The surface this binder covers is a patch of helices and a short stretch of loop on an Hpt domain-containing protein from Desulfobulbus sp. It is largely nonpolar, with some polar and charged side chains mixed in.

The target's sequence: MKGQTYRQTIRDHLASAYLLTEEKIDAVLPAFLDTLLAHMLRLEKNLADNDLEQLAKSGHVLKGALLNLGLHELADMAHAIEQCCATPATVPELPQQVSRLRTEIASFTRQAPRRTKQR

The starting binder, a nanobody: DVQLVESGGGLVQAGGSLGLSCAASGTTFKILYMGWYRQAPGKQREMVATSTDDGNTKYADSAKGRFTISRDNAKNTVYLQMNSLKPEDTAVYYCNYIPMLPFLRLAEYWGQGTQVTVSS

Nothing here is measured: every structure and outcome is a computed prediction. Residues are numbered sequentially along each chain, not by an antibody scheme. Each mutant alters the binder alone and is compared with the incumbent, the best design so far.

We begin with Ile98Arg, in CDR3, where the isoleucine rests against the target's Lys24. The mutation is likely a large setback. No reliable bound structure emerges, perhaps because arginine brings bulk and positive charge up against a lysine.

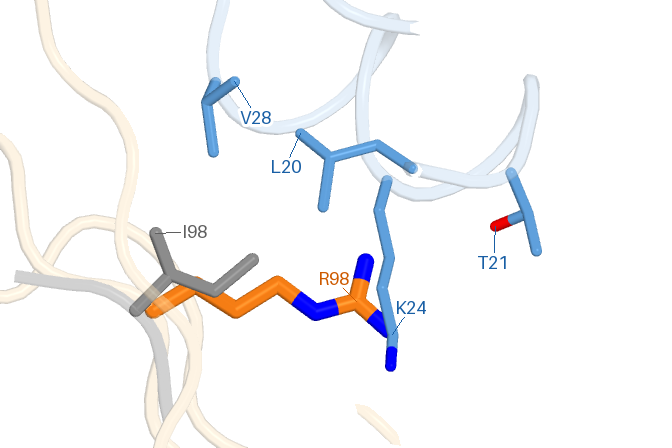
Ile98Arg on the incumbent's pose, near target Leu20, Thr21, Lys24 and Val28; in close-ups the old side chain is gray, the new one orange and the target blue. In every panel, a dashed line is a polar contact in that particular model; the text counts only contacts that most of the models share.

Tyr33Leu replaces a CDR1 ring lying against the target's Lys24, Ala27 and Val28. Predicted affinity is flat, so the incumbent stays. Leucine keeps Lys24 and Ala27 but loses Val28, while the binder's framework Tyr37 now meets Lys24. The aromatic ring seems dispensable.

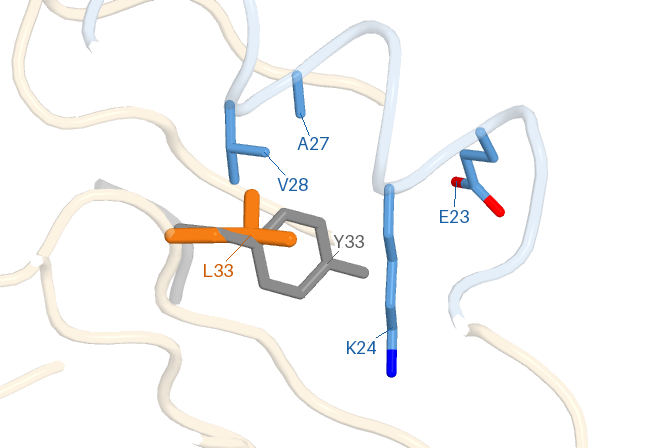
Tyr33Leu beside target Glu23, Lys24, Ala27 and Val28.

Ile98Asp puts a negative charge where isoleucine touches the target's Lys24. Following this mutation, the binder is expected to hold far less tightly, and it finds no convincing pose. Since both charges fare badly, this position probably needs nonpolar contact with the lysine's hydrocarbon stem.

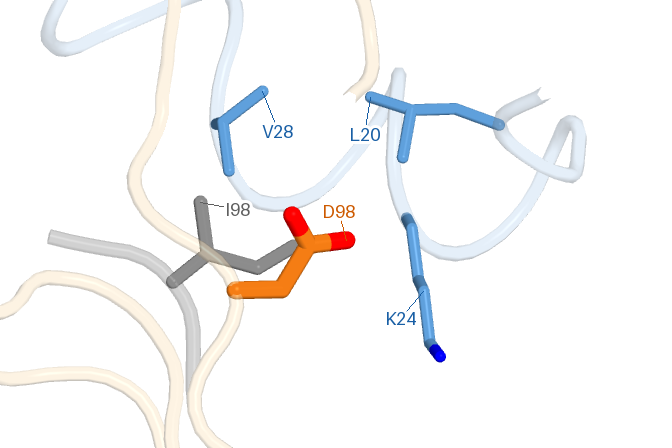
Ile98Asp on the incumbent's pose, near target Leu20, Lys24 and Val28.

Leu104Glu changes a CDR3 residue nestled among the target's Phe32, Thr35, Leu36, Ala65 and Leu69. Taken on its own, it appears to disfavor binding in the prediction. Glutamate gains a hydrogen bond to the target's His39 but loses both leucines, and the binder's Phe103 and Leu106 shed contacts too. One hydrogen bond probably cannot repay the cost of putting a charge in a greasy pocket.

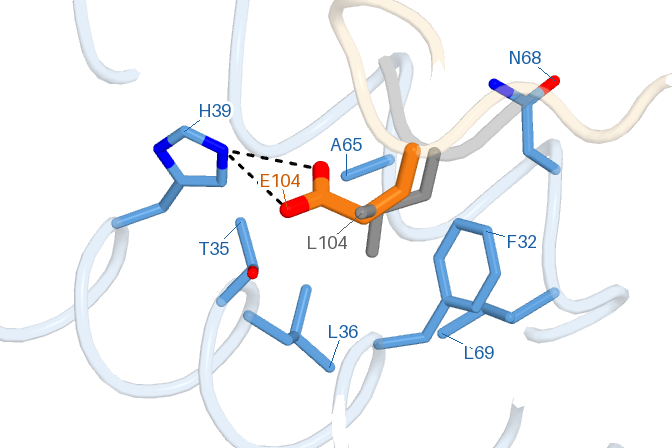
Leu104Glu among target Phe32, Thr35, Leu36, His39, Ala65 and Leu69.

Tyr33Thr returns to the ring covering the target's Lys24, Ala27 and Val28. This mutant is predicted to associate much less readily than the incumbent, with no trustworthy pose. Given that leucine is tolerated, threonine may be too short or too polar for this patch.

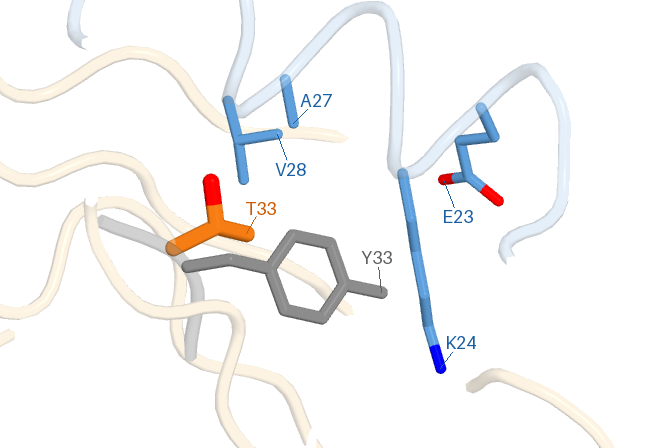
Tyr33Thr on the incumbent's pose, near target Glu23, Lys24, Ala27 and Val28.

Met100Glu and Leu106Pro arrive together in CDR3. The methionine touches the target's Ala31 and Phe32, and the leucine its Tyr18, Leu20 and Phe32. The pair is likely a major setback, and the complex cannot be placed with confidence. A charge on a nonpolar surface or a stiffened backbone could be responsible; this mutant cannot separate them.

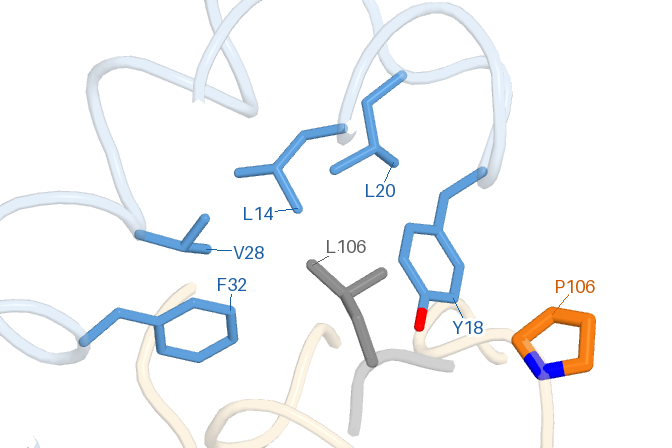
Leu106Pro on the incumbent's pose, near target Leu14, Tyr18, Leu20, Val28 and Phe32.

Tyr33Phe removes the hydroxyl from the ring over the target's Lys24, Ala27 and Val28, while Thr52Tyr enlarges a CDR2 residue touching Ala27. Computed affinity holds level, and neither is kept. Phenylalanine retains Lys24 and Ala27, and the new tyrosine keeps Ala27 and hydrogen-bonds to the target's Glu23. Such a bond may earn little when water can supply the same.

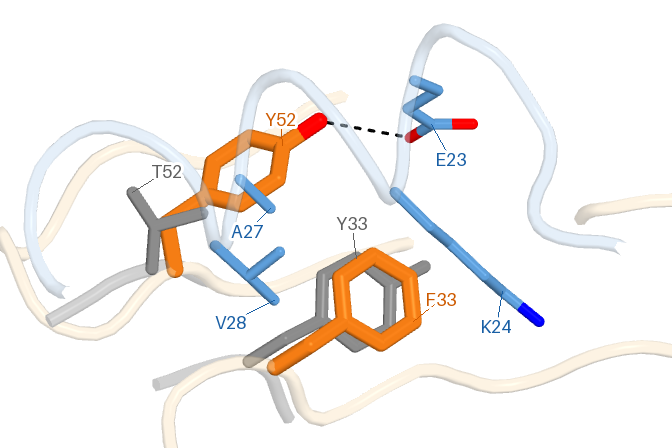
Tyr33Phe and Thr52Tyr beside target Glu23, Lys24, Ala27 and Val28.

Tyr33Asp and Leu104Ile alter two patches at once: the target's Lys24, Ala27 and Val28 under the tyrosine, and the pocket around its Phe32 and Leu36 that holds the leucine. With both, the binder is expected to bind far more weakly, and no dependable pose appears. Short, polar aspartate echoes the threonine result, but isoleucine's different branching could also contribute.

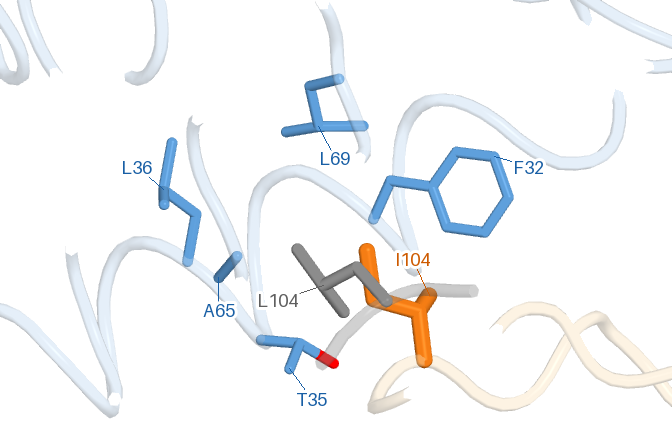
Leu104Ile near target Phe32, Thr35, Leu36, Ala65 and Leu69.

Tyr33Met and Ile98Ser replace two residues that share the target's Lys24, the tyrosine also reaching Ala27 and Val28. Taken together, they are predicted to disfavor binding. Methionine holds only Lys24, and serine scarcely grazes it. Thinner nonpolar cover probably outweighs the few contacts gained elsewhere, though neither mutation can be blamed alone.

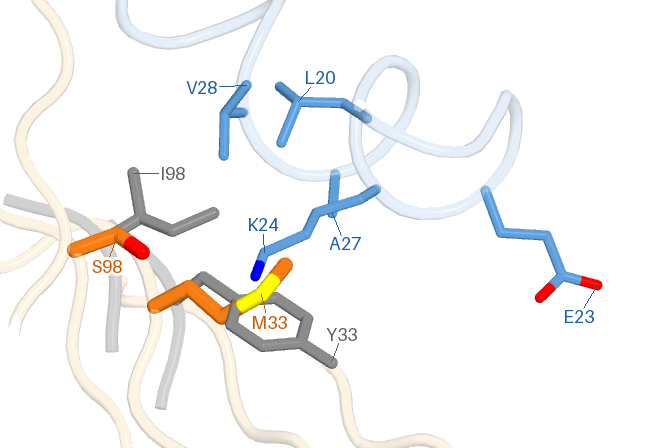
Tyr33Met and Ile98Ser near target Leu20, Glu23, Lys24, Ala27 and Val28.

Phe103Leu trims a CDR3 ring that lies on the target's His60, Val61 and Gly64, with a backbone hydrogen bond to Asn68. The mutant is modelled to associate about as readily as the incumbent, which stays. Leucine gives up His60 but keeps the rest, and the binder's Arg105 settles against Asn68. A smaller nonpolar group apparently suffices.

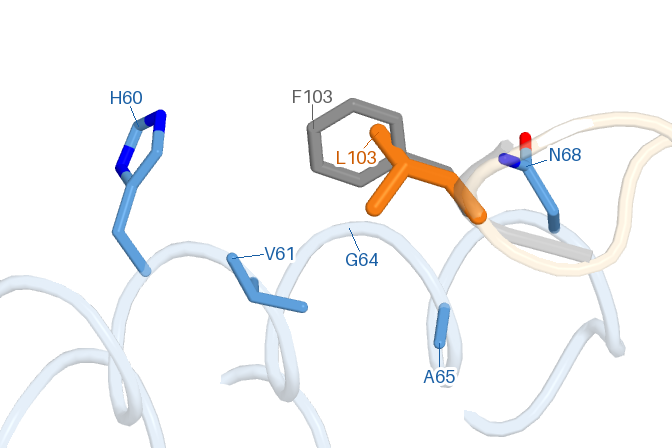
Phe103Leu beside target His60, Val61, Gly64, Ala65 and Asn68.

Phe103Trp enlarges that same ring, and Arg105Pro replaces a residue that only brushes the target's Tyr18 and Asn68. The combination is likely a severe setback, leaving no credible pose. Tryptophan may crowd the helix, or proline may distort the backbone near the hydrogen bond to Asn68.

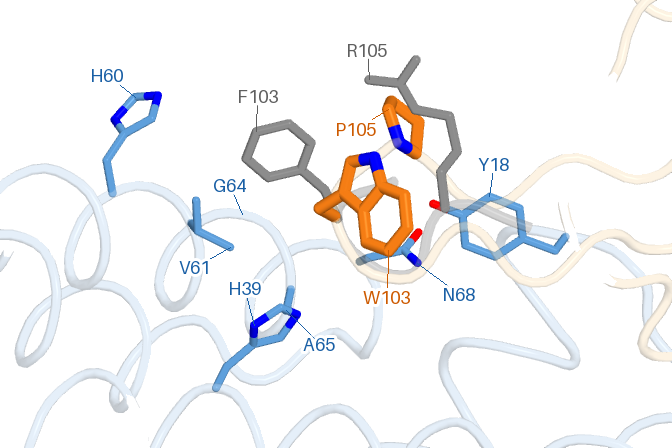
Phe103Trp and Arg105Pro near target Tyr18, His60, Val61, Gly64 and Asn68.

Thr52Val swaps a hydroxyl for a methyl on the side chain touching the target's Ala27. Predicted affinity goes up, and this mutant becomes the incumbent. Valine touches the same alanine, so the contacts alone do not explain the gain. Plausibly, a group of similar shape that needs no hydrogen-bond partner is cheaper to bury.

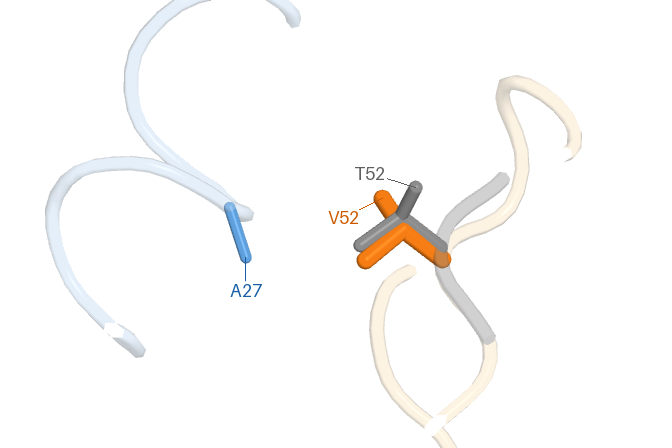
Thr52Val beside target Ala27.

Leu106Pro now comes by itself, replacing the leucine against the target's Tyr18, Leu20 and Phe32. Following this mutation, the binder is expected to bind more tightly, and it is carried forward. Proline meets the target's Leu14, Tyr18 and Asn68. The binder's Arg105 gains Asn68 and its Glu108 gains Leu20, although its Leu104 loses Leu69. Proline may hold the loop in a useful shape. This casts suspicion on Met100Glu in the earlier pair, though that mutant lacked Val52.

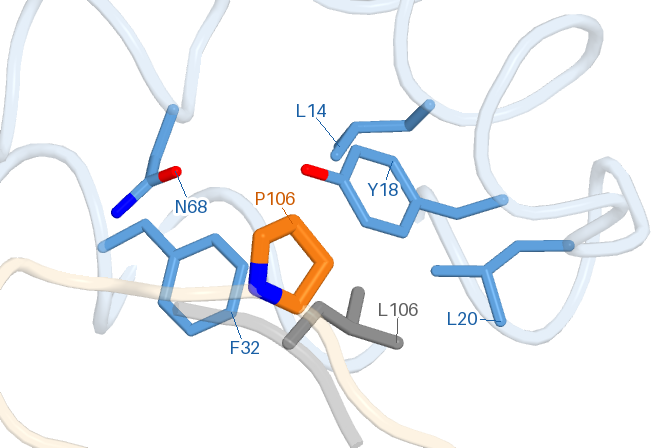
Leu106Pro among target Leu14, Tyr18, Leu20, Phe32 and Asn68.

Pro106Glu exchanges that proline, with its contacts to the target's Leu14, Tyr18 and Asn68, for an acid. By itself, it appears to strongly disfavor binding in the model. Glutamate finds no lasting partner, the pose shifts, and the binder's Met100 leaves the target's Ala31 and Phe32. Both leucine and proline are accepted here, so losing nonpolar contact is probably part of the cost.

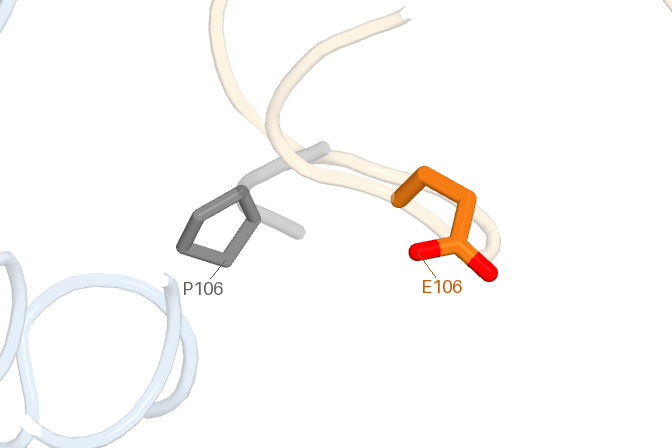
Pro106Glu with the incumbent superimposed; no target residue is close enough to be drawn.

Asn96Phe replaces a CDR3 side chain that hydrogen-bonds to the target's Lys24. The mutant is predicted to associate less readily than the incumbent. Phenylalanine hardly reaches the lysine, and the binder's Val52 slips off the target's Ala27. The lysine's charged tip presumably wants a polar partner, even though its stem suits nonpolar ones.

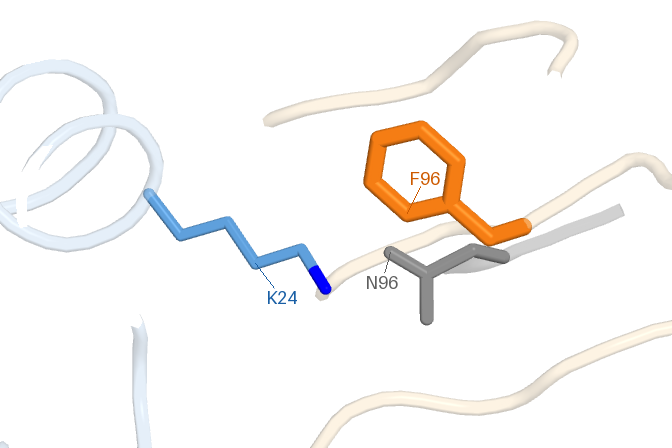
Asn96Phe beside target Lys24.

Pro99Leu and Pro102Asp remove two CDR3 prolines, neither in steady contact with the target. The pair is likely an improvement and becomes the incumbent. Leucine still makes no stable contact, and aspartate only skims the target's Asn68. The binder's Met100 trades the target's Ala31 for Thr35, and its Arg105 gains Tyr18. A freer loop may settle better, but the effect looks indirect and cannot be assigned to either mutation.

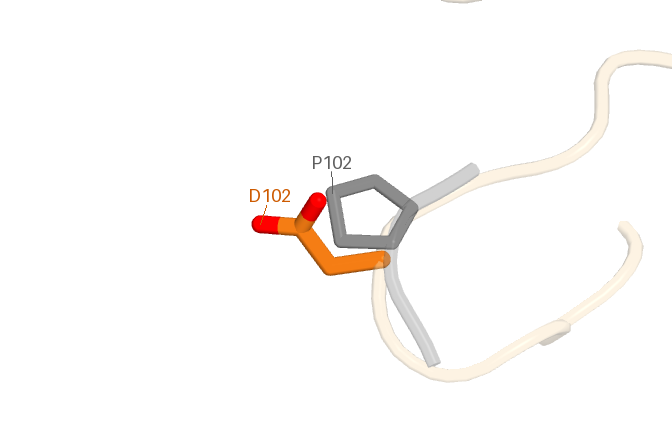
Pro102Asp, with no target residue close enough to be drawn.

Phe103Lys replaces the ring on the target's His60, Val61 and Gly64, while Leu104Met changes the residue among its Phe32, Thr35, Leu36 and Ala65. Computed affinity is essentially unchanged, so the incumbent stands. Lysine loses Val61 but hydrogen-bonds to His60 and preserves the backbone bond to Asn68. Methionine keeps the pocket contacts and adds the target's His39, while the binder's Pro106 loses Leu14. Gains and losses may simply cancel.

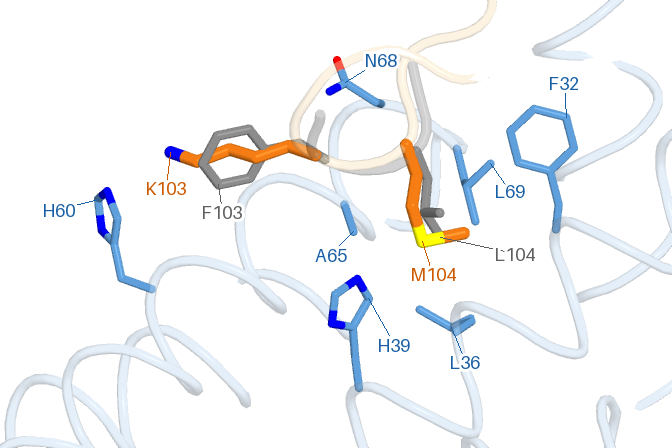
Phe103Lys and Leu104Met near target Phe32, Leu36, His39, His60, Ala65 and Asn68.

The best design overall carries Thr52Val, Pro99Leu, Pro102Asp and Leu106Pro. It is predicted to bind far better than the start, with a confidently modelled interface.

Its sequence: DVQLVESGGGLVQAGGSLGLSCAASGTTFKILYMGWYRQAPGKQREMVATSVDDGNTKYADSAKGRFTISRDNAKNTVYLQMNSLKPEDTAVYYCNYILMLDFLRPAEYWGQGTQVTVSS

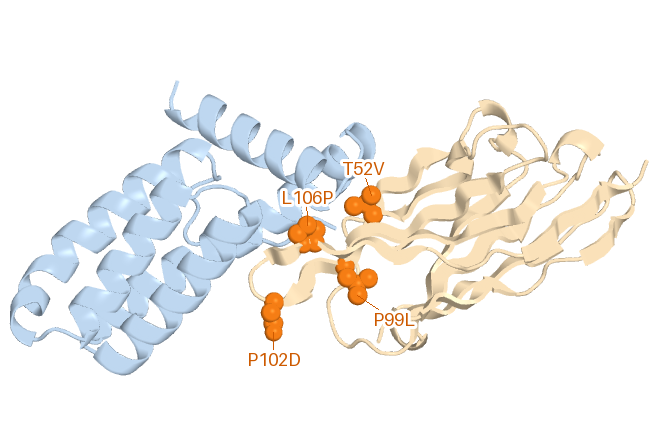
The final complex, with the target pale blue, the binder pale orange and the side chains that differ from the start as orange spheres.

For this target, the predictions favor nonpolar cover with a few well-placed polar bonds. Around the target's Lys24, Ala27 and Val28, they favor a sizeable hydrophobe at binder position 33, isoleucine at 98 and valine at 52. The lysine's tip is served by a hydrogen bond from the binder's Asn96 and a salt bridge from its Glu108, the latter never varied.

The target's Phe32 gathers the binder's Leu32, Met100, Leu104 and Pro106. Position 104 suits leucine, or perhaps methionine, and at 106 proline is preferred to leucine. Position 103 is more forgiving, and its backbone bond to the target's Asn68 persists in the tolerated mutants. Replacing the prolines at 99 and 102 is favored as a pair.

The predictions argue against either charge at binder position 98, acids at 104 and 106 and probably 100, short polar side chains at 33, and phenylalanine in place of Asn96.